A nanobody against a bacterial response regulatory domain

We start with a nanobody that sits across a mostly helical surface of its target, a bacterial response regulatory domain-containing protein. Every structure here is predicted, and every outcome is computed from those structures rather than measured.

The target sequence: MDAVVFTKSRQEYGMLSGILADESPGMRVSQGSMDGHYHLEHKYDIVVVGVDGAQGMELVCAYRERFGDALVIWITDDPYFAGVAIRTHIFDFIVRPLAESRFRETVRKLMAGKTDSWQRMPACWRGMEIDCL

The starting nanobody, numbered sequentially along its chain: QVKLQESGGGLVQPGGSLRLSCASSVPINSDLDMGWYRQAPGKQRELVAGIIDGGRIKYADSVKGRFTISRDDAKNTVFLQMNSLTTEDTAVYYCNALRFVGDRVKFYWGQGTQVTVSS

Predicted structure:
Amino acid sequence: MDAVVFTKSRQEYGMLSGILADESPGMRVSQGSMDGHYHLEHKYDIVVVGVDGAQGMELVCAYRERFGDALVIWITDDPYFAGVAIRTHIFDFIVRPLAESRFRETVRKLMAGKTDSWQRMPACWRGMEIDCL
Amino acid sequence: QVKLQESGGGLVQPGGSLRLSCASSVPINSDLDMGWYRQAPGKQRELVAGIIDGGRIKYADSVKGRFTISRDDAKNTVFLQMNSLTTEDTAVYYCNALRFVGDRVKFYWGQGTQVTVSS
Repeated sequence: MDAVVFTKSRQEYGMLSGILADESPGMRVSQGSMDGHYHLEHKYDIVVVGVDGAQGMELVCAYRERFGDALVIWITDDPYFAGVAIRTHIFDFIVRPLAESRFRETVRKLMAGKTDSWQRMPACWRGMEIDCL
Repeated sequence: QVKLQESGGGLVQPGGSLRLSCASSVPINSDLDMGWYRQAPGKQRELVAGIIDGGRIKYADSVKGRFTISRDDAKNTVFLQMNSLTTEDTAVYYCNALRFVGDRVKFYWGQGTQVTVSS
């Protein structure tokens, strides 16, 4: 099982990849490149997108379009994208600030074979009512 | 294959107004979300306003009350009315479309239109 992590922060990469390694022994974790084309040549089992704004949205959309069974965890500062996450069946959608425990819970649910862990998202996000934020 | 054509950018003084247009090559419906993003020099492309799910409107906090997004379905066109402009609104404005087919999504960008707010 392998994972890729996209983030602009070295500290965030260390935290996210550390949690992935802790919760899944033997998982290979790679850092996604932020300076070129999307890394669509290799199918990862788990894709963590911790990139804000349009670039994060582009990464998520591109992976979901190419690899419909990839498990995507989307971390963003903008709840606007909740509608995209719902419609594309993102495994988890997390609005910043990100707590380590929140991400660890996501990874544990993923390793237990859960198909949807974003029940923690407010009900208004599931109805795509961004105003409740 | 969605093609997007922006127009209406230009130079304007602070406090002024501009209206951006984006024509879509396909009909605007619940499977096509459209919106406006902007990118200032040295910054990431950020959401300004969107029309999602066939009609729900969302704005970035920085533009609420000043900008209005609207659409003309007969012309397959989305508009952004920008009032009370400040120098902080200077950016290239990009039209965006998200086209949904089942649980898959494709994104499309226009070429961008420059908005410059300067005295």

The binder's CDR3 lies over target residues M57, C61, V84 and T88, with charged contacts to R64 and E65 alongside. Binder residues D31 and D33 in CDR1 and D53 in CDR2 form salt bridges to the target's R87. CDR2 and the framework meet target Y80, and the framework also covers target A54. Each mutant is compared with the best design so far, which we call the template.

We begin with L98Y, in CDR3, where the leucine rests against the target's M57. Predicted affinity falls sharply, and the binder can no longer be placed reliably. The larger, more polar tyrosine probably does not fit the space that leucine occupies.

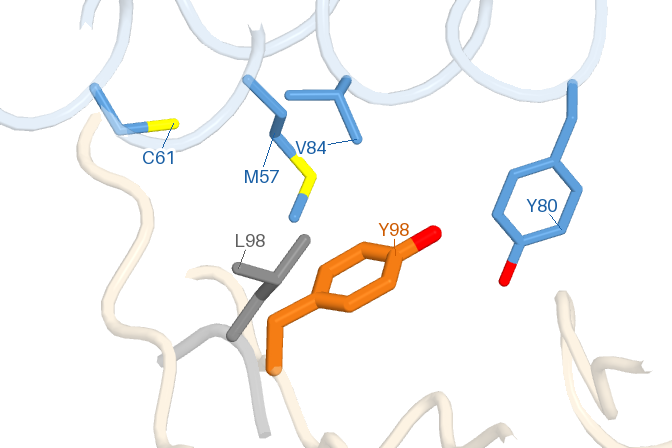
L98Y is shown with the old side chain in gray, the new one in orange, and target residues M57, C61, Y80 and V84 in blue. These views use one predicted model apiece and draw its polar contacts as dashes; the discussion ignores those that don't recur across predictions.

F100L/R104A/V105L also lies in CDR3. F100 contacts target V84, R87 and T88, R104 hydrogen-bonds to the backbone of target E65, and V105 sits against target C61 and T88. The mutant is strongly disfavored by the calculation. No dependable complex emerges, so we can only suspect that hydrophobic side chains of another shape fit poorly, or that the hydrogen bond is missed.

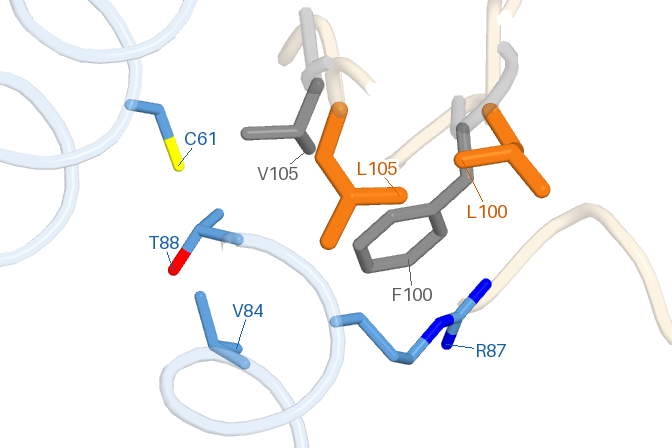
V105L and F100L appear beside target C61, V84, R87 and T88.

D53N replaces the CDR2 aspartate that pairs with target R87 by its neutral amide. Predicted affinity is essentially unchanged, and we keep the template. The asparagine only grazes R87, while binder D103 picks up contact with target T88. This salt bridge seems dispensable here, perhaps because R87 has other acidic partners.

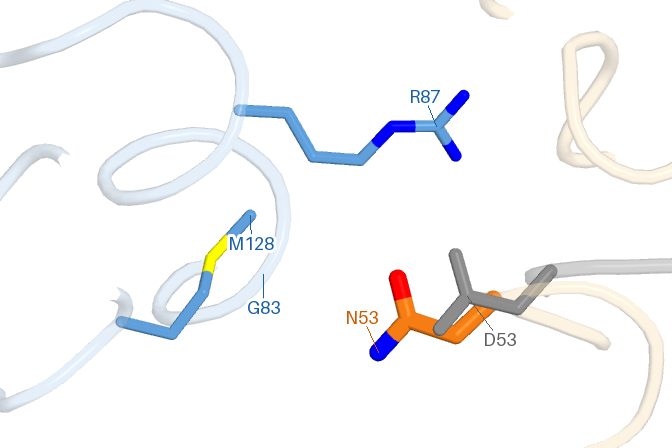
D53N is drawn with target G83, R87 and M128.

D53P/R104N/K106R alters that same aspartate and two CDR3 residues facing target E65, where R104 binds the backbone and K106 forms a salt bridge. This mutant comes out behind in the prediction. P53 lies against target G83 and R106 preserves the salt bridge, but N104 hardly reaches target R64 and E65. Binder D103 trades its salt bridge with R64 for a hydrogen bond to target H89, and binder W109 loses target M57. Together, the losses may outweigh the gains.

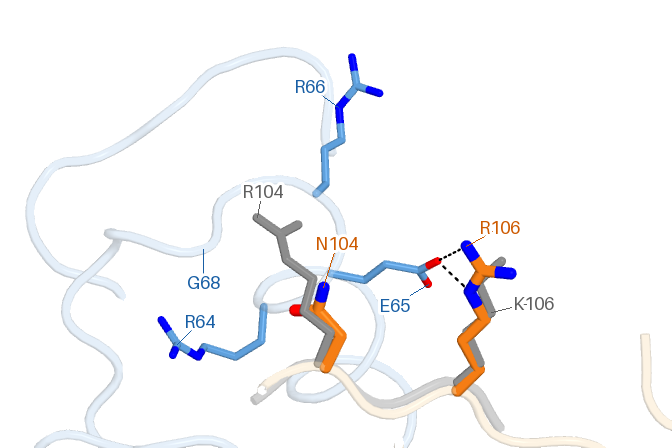
R104N and K106R are shown near target R64, E65, R66 and G68.

V105Y changes only the valine seated against target C61 and T88. It is expected to reduce affinity greatly. The model finds no convincing arrangement, which suggests that a site suited to a compact valine cannot take a phenol ring.

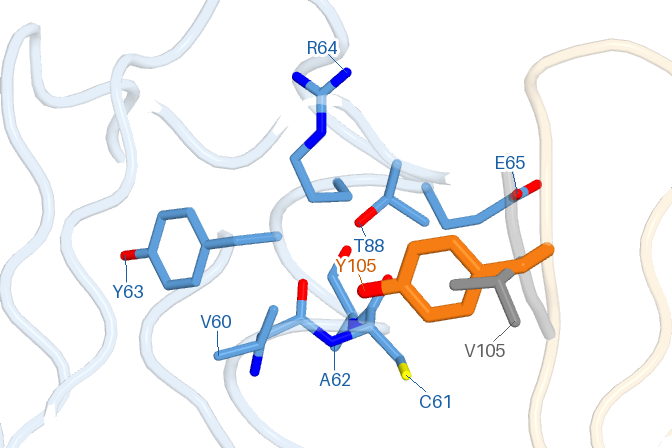
V105Y, laid onto the template's pose, is shown with target residues including C61, R64, E65 and T88.

In D33G/F100V/D103G, D33 starts out paired with target R87, F100 covers the patch around target V84, and D103 pairs with target R64 while touching H89. Predicted affinity drops steeply, with no trustworthy complex to inspect. Removing two charges and an aromatic ring may strip away too much, though we cannot separate their effects.

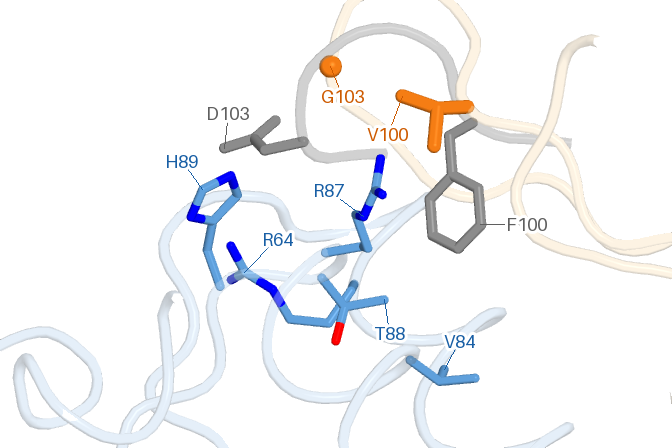
D103G and F100V appear with target R64, V84, R87, T88 and H89.

D53S/G102Q/F107K changes the CDR2 partner of target R87, a CDR3 glycine that just brushes R87, and a phenylalanine lying on target E58 and C61. It is expected to be a far weaker binder, and its placement is uncertain. Since D53N was tolerated, suspicion falls more on losing the ring at 107 or the flexibility of glycine at 102.

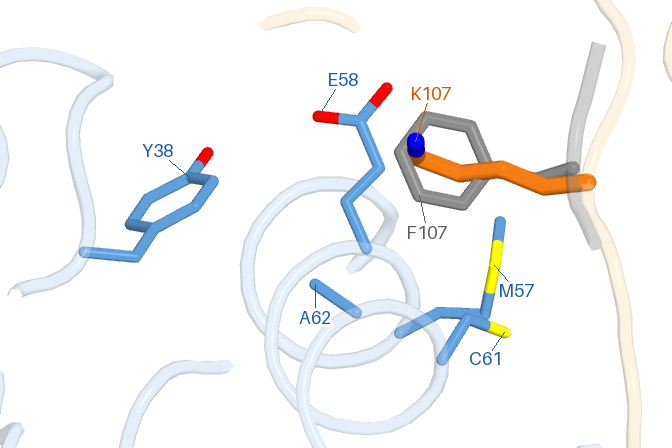
F107K is drawn among target Y38, M57, E58, C61 and A62.

Now consider G50K/F100K/K106R. G50 in CDR2 is at the fringe of target Y80, F100 lies against target V84, R87 and T88, and K106 pairs with target E65. The mutant comes out far behind in the prediction, without a settled binding mode. Lysine at 100 could be repelled by R87, and lysine at 50 may lack room.

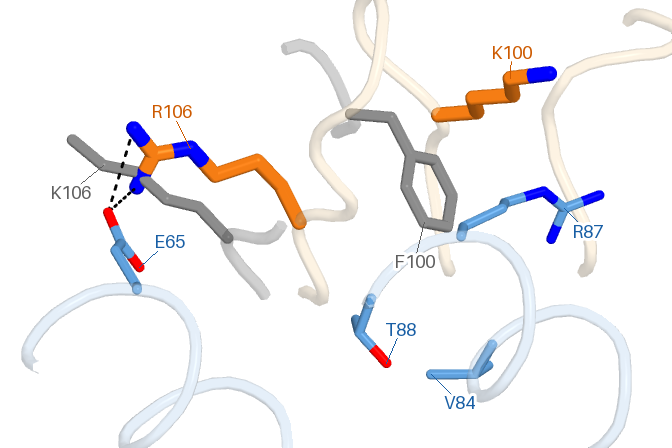
F100K and K106R are shown with target E65, V84, R87 and T88.

I52V/F100N/D103T shortens the CDR2 isoleucine on target Y80, replaces the same phenylalanine, and removes the acid paired with target R64. The calculation strongly disfavors it and offers no reliable contacts. Loss of F100 is a recurring suspect, although here too it has company.

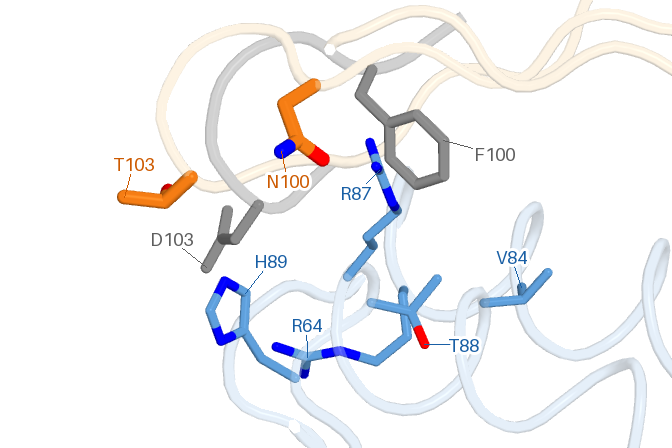
D103T and F100N appear beside target R64, V84, R87, T88 and H89.

D33M exchanges a CDR1 aspartate, salt-bridged to target R87, for a flexible hydrophobic side chain. Predicted affinity rises, and this mutant becomes the template. The methionine gives up the salt bridge and settles against target Y80 and V84. Covering these nonpolar surfaces is probably worth more than another charge beside R87.

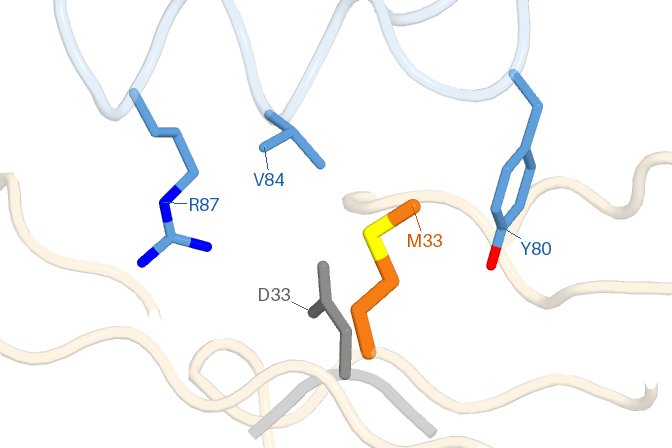
D33M is drawn with target Y80, V84 and R87.

M33P/F100W/V101I changes that methionine on target Y80 and V84, the phenylalanine on target V84, R87 and T88, and a CDR3 valine with no consistent target contact. Predicted affinity falls a long way, and the binder has no well-defined position. Proline may distort CDR1, or tryptophan may be too bulky at 100.

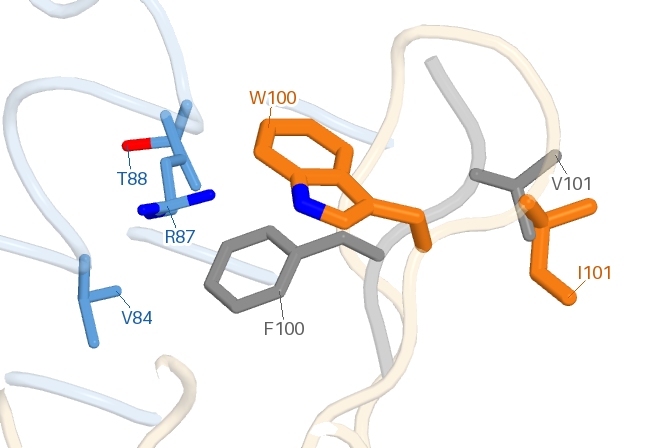
F100W and V101I are shown near target V84, R87 and T88.

K58R keeps the positive charge of a CDR2 residue that leans on target Y80. It is expected to enhance affinity, and joins D33M in the template. The arginine still touches Y80, extends onto target P79 and forms a salt bridge with target D78. Its longer reach and flat guanidinium group plausibly let it pack and pair at once.

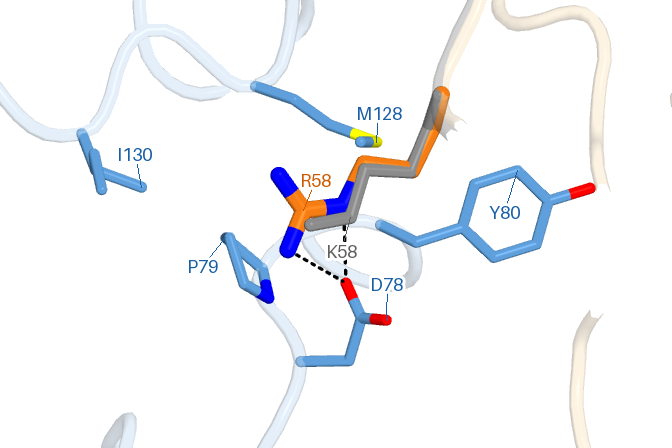
K58R appears with target D78, P79, Y80, M128 and I130.

G35M/I51R/V105L alters G35 in CDR1 and I51 in CDR2, both in marginal contact with target Y80, along with the valine on target C61 and T88. It is heavily disfavored by the calculation. With no credible complex, the cause is open: the long new side chains could disturb the nanobody itself, or leucine could crowd the site at 105.

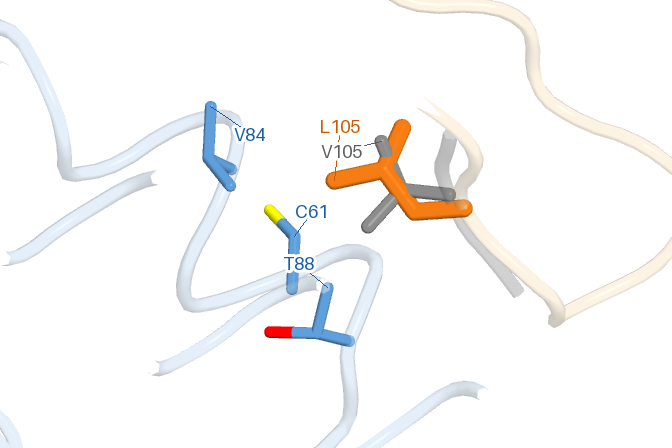
V105L is drawn against target C61, V84 and T88.

Next is I51W/I52T/D103S. In the current template, I51 skims target Y80, I52 rests on it, and D103 touches target H89. The mutant comes out ahead in the prediction, and all three changes are carried forward. W51 hydrogen-bonds to Y80 through its backbone, T52 stays against that ring, and S103 makes only glancing contact with target R87, T88 and H89. Binder D53 gains contact with target G83 and recovers a salt bridge to R87 that the template lacked. CDR2 may be better seated, but no single change can take the credit.

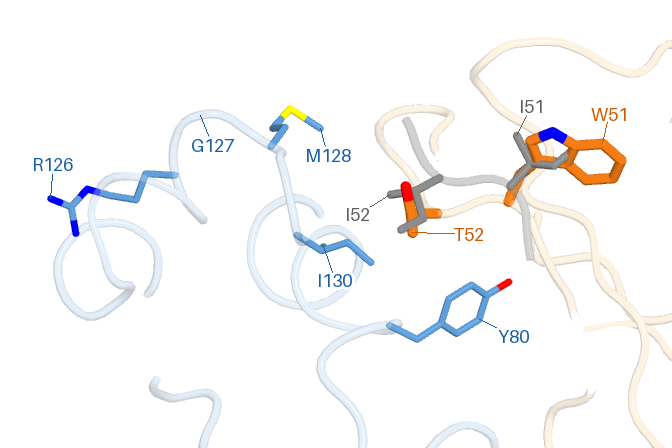
I52T and I51W are shown with target Y80, R126, G127, M128 and I130.

M33E/S103N/V105H replaces the methionine on target Y80 and V84, the lightly engaged serine near target H89, and the valine on target C61 and T88. It is expected to be a much weaker binder, so the template stands. E33 pairs with target R87, N103 has no lasting contact, and H105 hydrogen-bonds with target C61 and E65 while touching R64 and T88. Binder R45 gains a backbone hydrogen bond to target A54, and binder L98 shifts from target M57 to C61. Meanwhile, binder F100 loses V84 and binder D53 loses its salt bridge. The added polar contacts apparently cannot repay the disrupted hydrophobic packing.

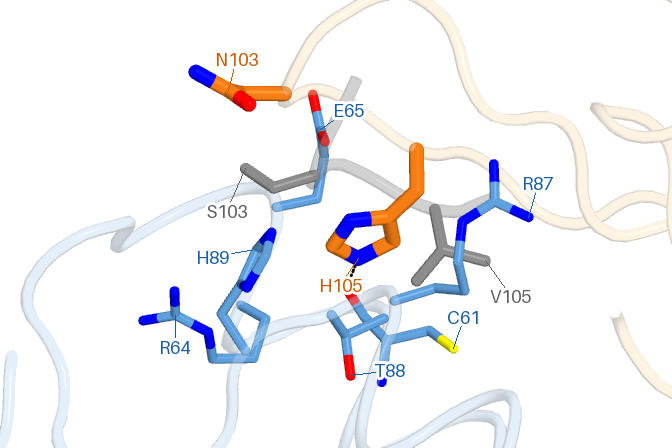
V105H and S103N appear with target C61, R64, E65, R87, T88 and H89.

The best design overall is therefore D33M/I51W/I52T/K58R/D103S. It comes out far ahead of the start in the prediction, and its interface is modelled with confidence.

Its sequence: QVKLQESGGGLVQPGGSLRLSCASSVPINSDLMMGWYRQAPGKQRELVAGWTDGGRIRYADSVKGRFTISRDDAKNTVFLQMNSLTTEDTAVYYCNALRFVGSRVKFYWGQGTQVTVSS

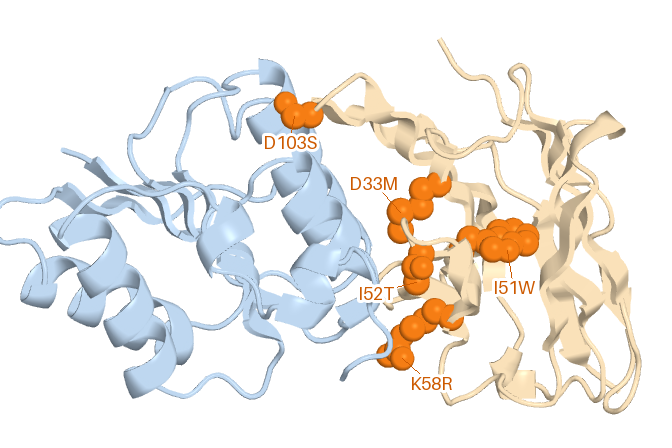
The whole final complex shows the target in pale blue, the binder in pale orange, and the side chains that differ from the start as orange spheres.

So what does this target want? The predictions favor a closely fitted hydrophobic CDR3, with binder L98, F100, V105 and F107 covering target M57, C61, V84 and T88, and framework W109 beside them on target A54, M57 and E58. The clearest evidence is at 98 and 105, where tyrosine alone is strongly disfavored. The case for phenylalanine at 100 and 107 rests on combined changes.

Around target Y80, the predictions favor nonpolar methionine at binder position 33 and an arginine at 58 that reaches target D78. Tryptophan at 51, threonine at 52 and serine at 103 are favored as a set. Charged contacts flank this packing, with binder D31 and D53 at target R87 and binder R104 at target E65, though the charge at 53 appears optional in the starting design. By these calculations, we should avoid bulky rings at 98 and 105, an acid at 33, and trading well-fitted hydrophobic contacts for extra polar ones.